Our target was perlucin-like protein isoform X1 from the scallop family, Pectinidae, and the sequence used may be just one domain of it.

The target sequence: MASITKWIGLFVLIGCADACLDGWIKHGDECFLFSHNQITWTEAMDMCQFFDSKLAEPQTAELDGFIGKQAVKNHRKYWLGGTDIMHEGHWIWMSNLEAITYTNWHAPDPNNGNQGEDCLLSNWFGIGGWADGECEWKEYYICQRMDESVGSGIIG

The starting design, an 86-residue minibinder: MNLLKEALKLKDSKNPTVQYLVFNVLFQYFFKLAKDSDDENAKKLIKLLAEYLKSKDPKYIDDFIEEVKKNPGFFRKVVKKVFLSQ

Here is the predicted structure of the unmutated complex.
């Protein structure tokens, strides 16, 4: 009972944003938070969910370019919403549990899919691109959500 | 690939990240199906997931599976997809 109420209440309270929250960066029809704190991948998933958002999922070269450029500018490594922990080598986005098709791996990554390096990072090498890392590492993270004002046409 | 089935294979893992993922996958599939339900079975299922997350005891996942199988009405679509046809 308490777990259901907690989850339902959280979604209701956050889901009515009309524009990007303060501290979030607008890009296209979406809002992005580049965090100022470092936490584990699962903690980052919880944090983004608290903001009625998800860990960022750059599914196109255009979005990945925006994320990578910002990460390089900030000189920070960021958790993204992808993992292969359930089946080695099979990377999925957590928001929809679908296989990742667009990729931007920094060579030679992903080169270690065992030993707990099963979570997706942006900008590990400081020049953009993707790397796999240990999910228990504490890194910055990026939250992504729709800009609700674009979808409605009516400010509500 | 059937990620719900893959997650269930991992229920005995001692890795905290895997345990969180098992919970998250199960919650995504069944919470979306049960969110508007006053059904006693839905409440029981969510309680079992909460106990799994708290204790990390895979017995609660076993109980969850058995409860889903015993009460197919509200969850019939998922039961057929996961346990009978895939």
């Amino acid at each position: 009972m308490a777990s259901i109420t907690k989850w339902i209440g959280l979604f209701v309270l956050i889901g009515c944003a009309d524009a990007c929250l303060d501290g979030w960066i607008k890009h296209g029809d979406e809002c992005f938070l580049f965090s100022h704190n470092q936490i584990t991948w699962t903690e980052a998933m919880d944090m983004c969910q608290f903001f009625d958002s998800k860990l960022a999922e750059p599914q196109t070269a255009e979005l990945d370019g925006f994320i990578g450029k910002q990460a390089v500018k900030n000189h920070r490594k960021y958790w993204l919403g992808g993992t292969d922990i359930m089946h080695e080598g099979h990377w999925i986005w957590m928001s929809n549990l679908e296989a990742i098709t667009y990729t931007n791996w920094h060579a030679p990554d992903p080169n270690n899919g065992n030993q707990g390096e099963d979570c997706l990072l942006s900008n590990w090498f400081g020049i953009g691109g993707w790397a796999d890392g240990e999910c228990e590492w504490k890194e910055y993270y990026i939250c992504q959500r729709m800009d609700e004002s674009v979808g409605s046409g009516i400010i509500g | 690939m059937n990620l719900l089935k893959e997650a269930l294979k991992l229920k005995d893992s001692k890795n905290p990240t895997v345990q969180y993922l098992v919970f998250n996958v199960l919650f995504q599939y069944f919470f979306k199906l049960a969110k508007d339900s006053d059904d006693e079975n839905a409440k029981k299922l969510i309680k079992l997931l909460a106990e799994y997350l708290k204790s990390k005891d895979p017995k609660y996942i076993d109980d969850f599976i058995e409860e889903v199988k015993k009460n197919p009405g509200f969850f019939r679509k998922v039961v057929k997809k996961v346990f009978l046809s895939q």

The site combined a helical stretch of the target, W41 to D46, with loops carrying the hydrophobic I85, M86, M94 and L97. The binder laid its second helix across this surface, with further contacts from its first helix and N-terminus. All structures and outcomes here were computed: a prediction, rather than an experiment, settled each comparison. Each trial was built on and compared with the best design so far, which we will call the template.

## Trial 1: L3->I

Predicted binding grew stronger with L3->I in the first helix. Leucine had touched target I92 and L97, while isoleucine kept only I92. Elsewhere, binder A7 met target M86, and binder K56 formed a salt bridge with target D46, so the benefit may have been indirect. This became the template.

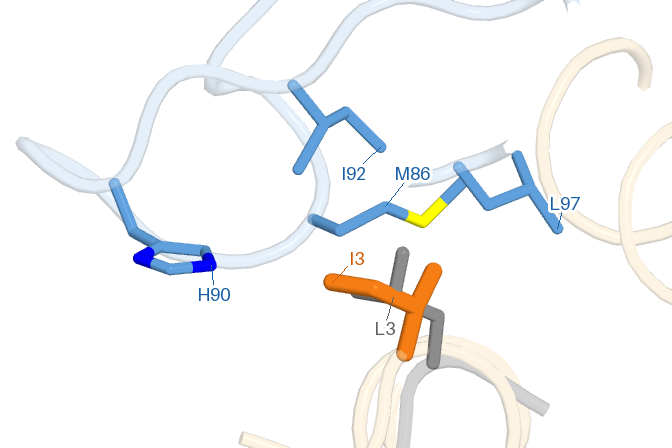
L3->I, with the old side chain in gray, the new in orange, and target M86, H90, I92 and L97 in blue. Throughout, dashed lines are the polar contacts of just the one model drawn; the description keeps to bonds found in a majority of the models.

## Trial 2: I3->T and Y29->W

Combining I3->T with Y29->W in the second helix weakened predicted binding. Threonine left target I92 for L97, hydrogen bonding to its backbone, while the bulky tryptophan lost tyrosine's hold on L97. The first helix also lost contacts with target M86 and H87. Either replacement could have been responsible.

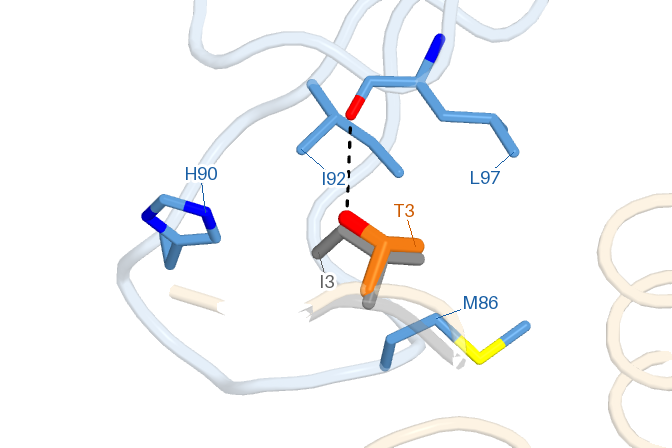
I3->T among target M86, H90, I92 and L97.

## Trial 3: L21->V and F83->K

The pair L21->V and F83->K gave stronger predicted binding. In the middle of the second helix, the smaller valine still reached target W41, I85, M86 and M94. Binder position 83, in the fifth helix, had no stable target contact before or after. We could not credit either alone, and both entered the template.

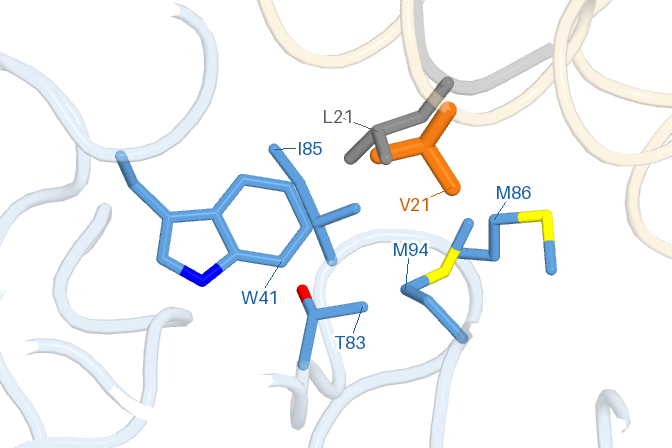
L21->V with target W41, I85, M86 and M94.

## Trial 4: Q28->V

With Q28->V in the second helix, predicted binding was far weaker. Glutamine had rested against target L97 and hydrogen bonded to the backbone of target M94. Valine preserved the packing, but its side chain cannot form that bond, which was the likely cost.

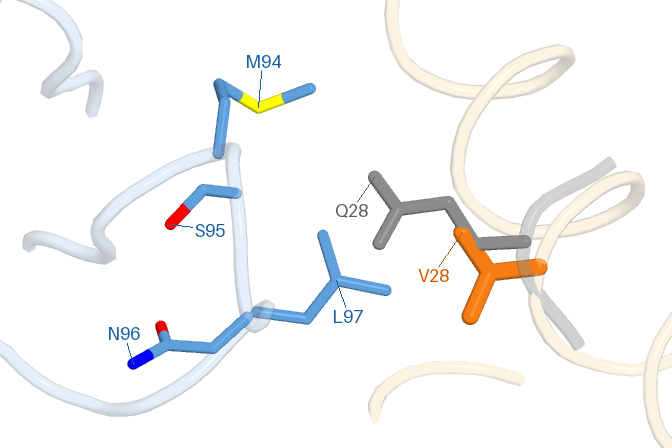
Q28->V beside target M94, S95, N96 and L97.

## Trial 5: Y29->L

One residue along, Y29->L strengthened predicted binding. Both side chains lay against target L97, and binder I3 and V22 now reached target M86 too. Perhaps the compact leucine let the helices settle more favorably. It was carried into the template.

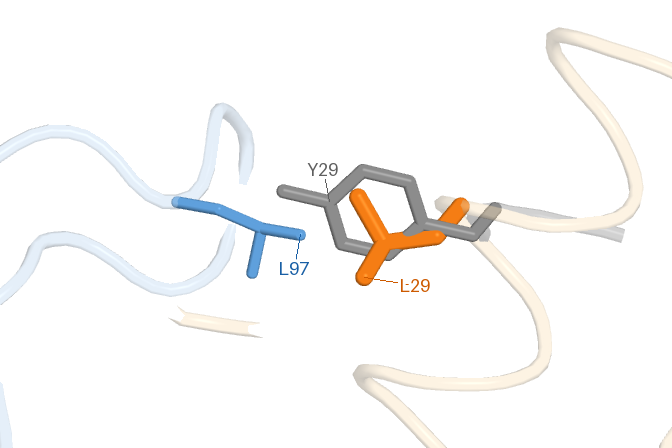
Y29->L next to target L97.

## Trial 6: N24->Q

The second-helix replacement N24->Q made predicted binding weaker. Asparagine had nestled against target M94, whereas glutamine only grazed it, and binder V22 lost target M86. The same amide on a longer side chain apparently fitted less well.

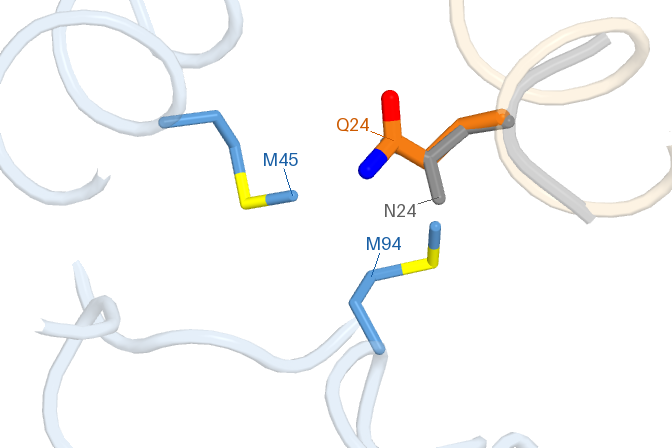
N24->Q near target M45 and M94.

## Trial 7: A7->G

In the first helix, A7->G led to weaker predicted binding. Both residues only brushed target M86, though binder V22 lost its contact there. Glycine's flexibility may have destabilized the helix.

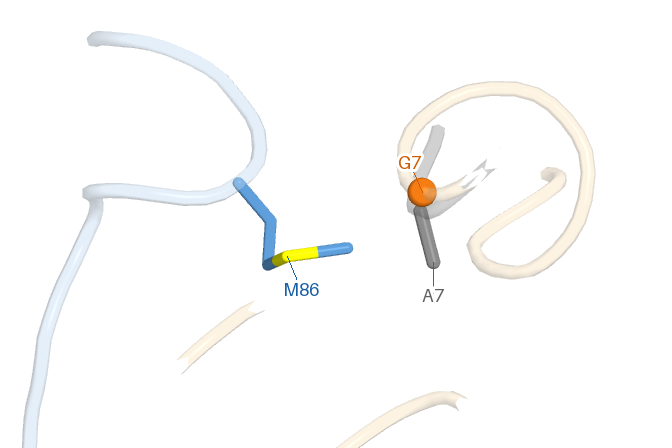
A7->G alongside target M86.

## Trial 8: T17->L

Early in the second helix, T17->L left predicted binding about the same. Leucine retained target I85 and C135 but gave up T42 and a hydrogen bond to E136. That bond seemed dispensable, or leucine's larger hydrophobic surface compensated. The template kept threonine.

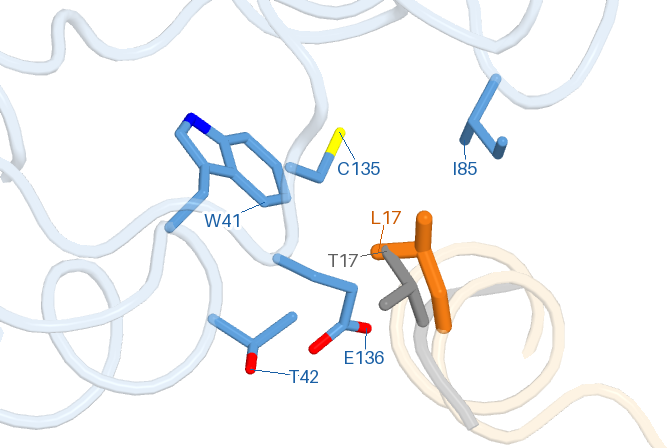
T17->L with target T42, I85, C135 and E136.

## Trial 9: V18->A

Next door, V18->A produced much weaker predicted binding. Alanine still touched target I85, but the binder shifted, separating its M1, L10 and T17 from target H87, M86 and T42, respectively. New contacts formed without making up the loss. Valine's bulk probably helped hold the binder in position.

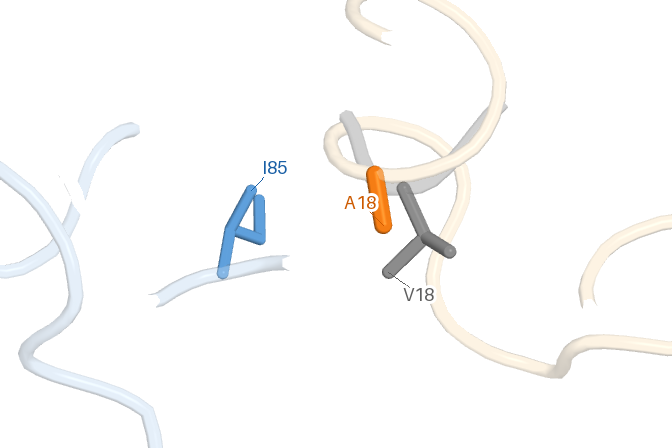
V18->A beside target I85.

## Trial 10: L8->I

After L8->I in the first helix, predicted binding was weaker. Neither side chain consistently met the target, yet binder V22 lost target M86, and binder K56 lost its salt bridge to target D46. The contacts did not reveal how the effect spread.

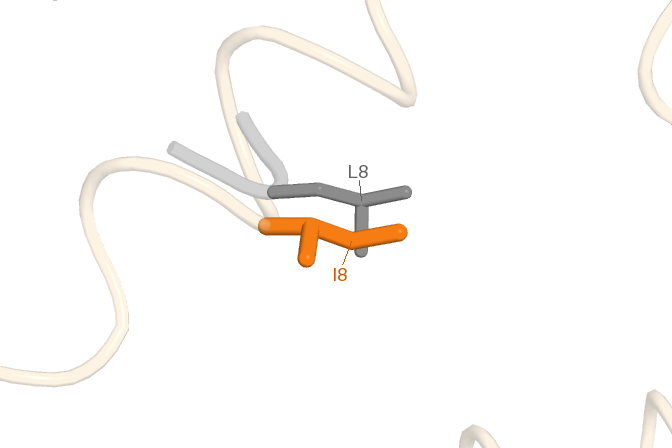
L8->I, with no target residue close enough to draw.

## Trial 11: N24->Q and Q28->I

Together, N24->Q and Q28->I greatly weakened predicted binding. Binder Q24 only skimmed target Q49 and M94, while I28 kept target L97 but lost the backbone hydrogen bond to M94. The drop exceeded that from N24->Q alone, again suggesting that this bond mattered.

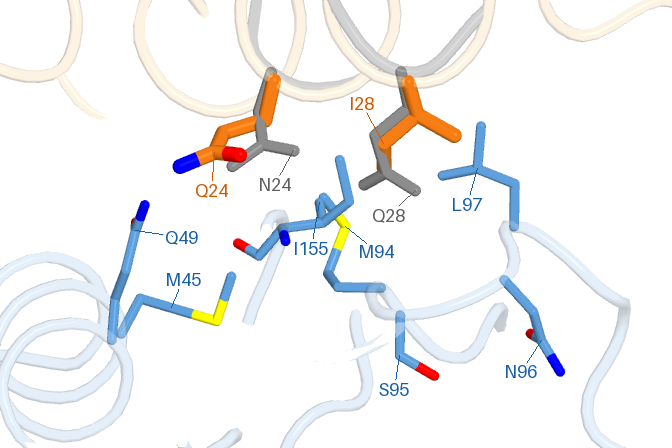
Q28->I and N24->Q with target residues including M45, Q49, M94 and L97.

## Trial 12: K11->N and Q86->N

Two loop replacements, K11->N and Q86->N, yielded weaker predicted binding. Neither position had a lasting target contact, before or after. Binder M1 and V22 lost target H87 and M86, respectively, but the cause remained unclear.

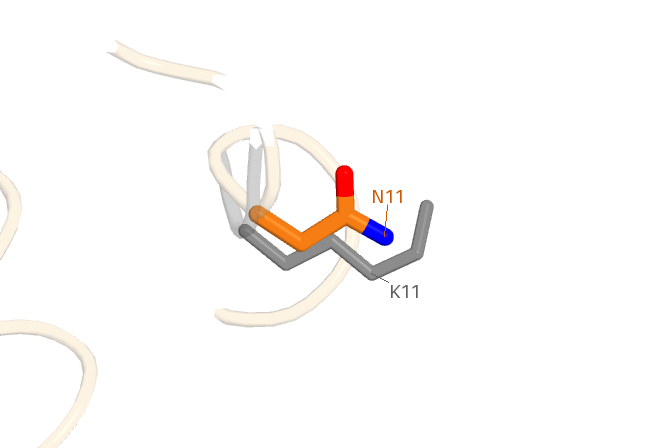
K11->N, with no target residue within drawing range.

## Trial 13: V25->F

Enlarging a second-helix side chain through V25->F weakened predicted binding. Phenylalanine touched target M86 and L97, as valine had, but binder L29 lost L97. The ring may have crowded out its neighbor one helical turn away.

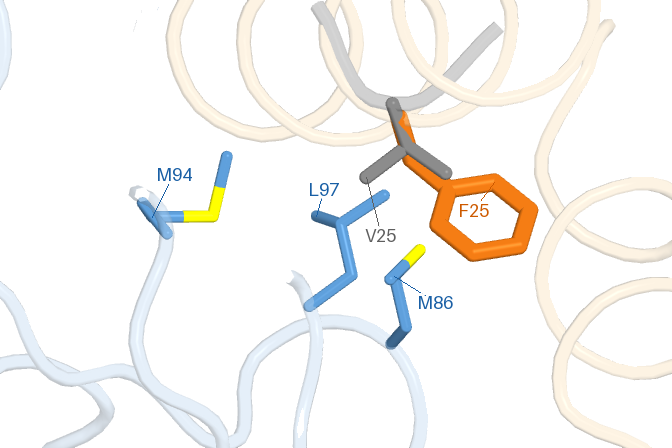
V25->F among target M86, M94 and L97.

## Trial 14: L29->F

For L29->F, the prediction was weaker binding. Contact with target L97 survived, while binder V22 parted from target M86. Leucine had now outperformed both tyrosine and phenylalanine, suggesting that an aromatic ring suited this spot less well.

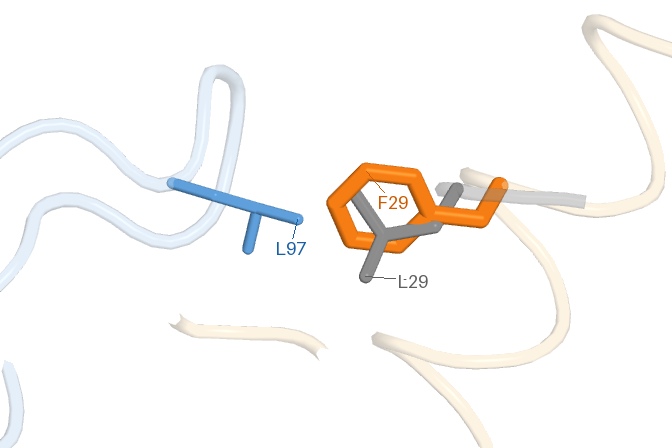
L29->F near target L97.

## Trial 15: E6->M

Back in the first helix, E6->M made predicted binding far weaker. Glutamate had lain against target H87. Methionine met target M86 instead, and binder I3 and L10 both lost M86. The new hydrophobic side chain may have competed for an already occupied surface.

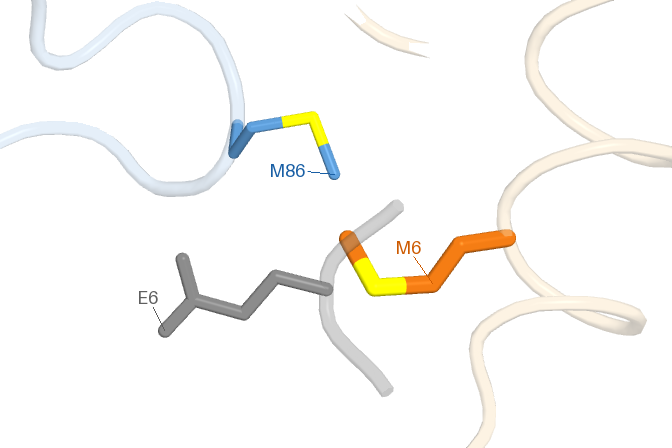
E6->M beside target M86, with the old binder overlaid on the new pose.

## Trial 16: Q28->M

The replacement Q28->M brought much weaker predicted binding. Methionine reached target S95 and L97, but the backbone hydrogen bond to target M94 vanished, as did binder N24's packing there. Roughly matching glutamine's length seemed insufficient without its amide.

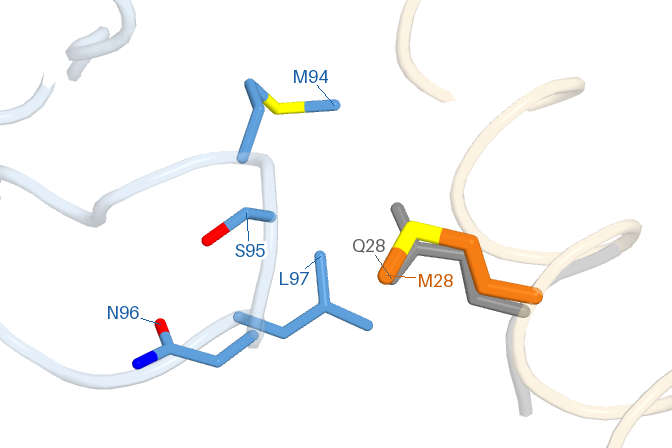
Q28->M with target M94, S95, N96 and L97.

## Trial 17: K11->N and N24->Q

When K11->N accompanied N24->Q, predicted binding became far weaker. Binder Q24 maintained contact with target M94, position 11 still had no stable target partner, and binder V22 lost target M86. Since N24->Q alone had cost less, K11->N probably added to the loss in this pairing, though the contacts did not show why.

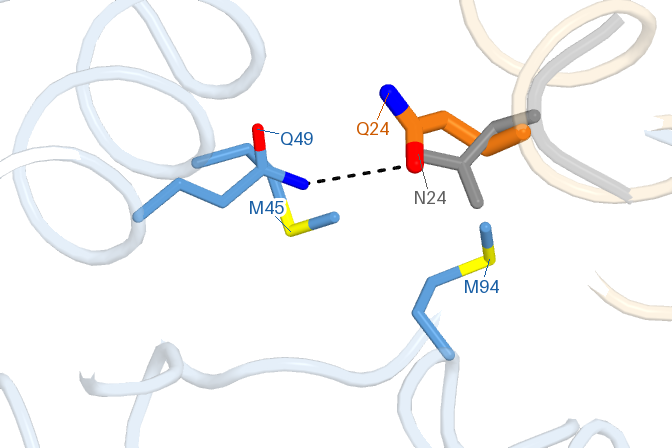
N24->Q near target M45, Q49 and M94.

## The final design

The best design came from trial 5 and carried L3->I, L21->V, Y29->L and F83->K. Its predicted binding was far stronger than the starting design's, and its interface was modelled with confidence.

Its sequence: MNILKEALKLKDSKNPTVQYVVFNVLFQLFFKLAKDSDDENAKKLIKLLAEYLKSKDPKYIDDFIEEVKKNPGFFRKVVKKVKLSQ

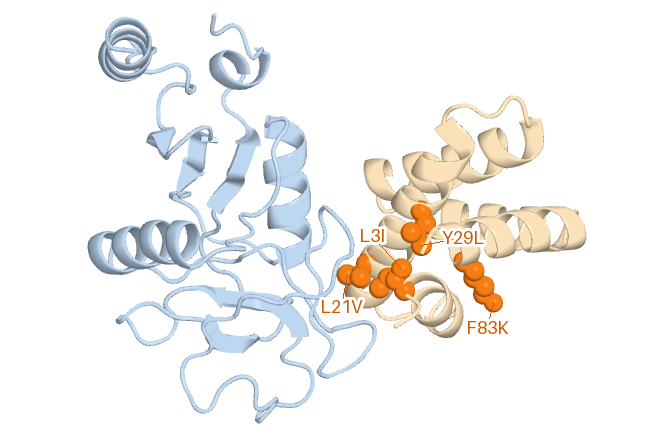
The whole final complex, with the target in pale blue, the binder in pale orange, and side chains that differ from the start as orange spheres.

So what did this target want from a binder? The predictions favored a helical face of medium-sized aliphatic residues, V18, V21, V22, V25 and L29, covering target W41, I85, M86, M94 and L97, with binder I3 and L10 also gathered on M86. They favored specific polar partners alongside it: binder Q28 bonding to the backbone of target M94, the short amide of N24 against that same methionine, and E6 beside target H87. Binder Y20 and K56 engaged target D46 but were never varied, while position 17 accepted threonine or leucine.

The predictions argued against shrinking binder V18 to alanine, putting aromatic rings at 25 or 29, introducing glycine at 7, or assuming that positions outside the interface were free to change. They argued especially strongly against trading the polar side chains at 6 and 28 for hydrophobic ones.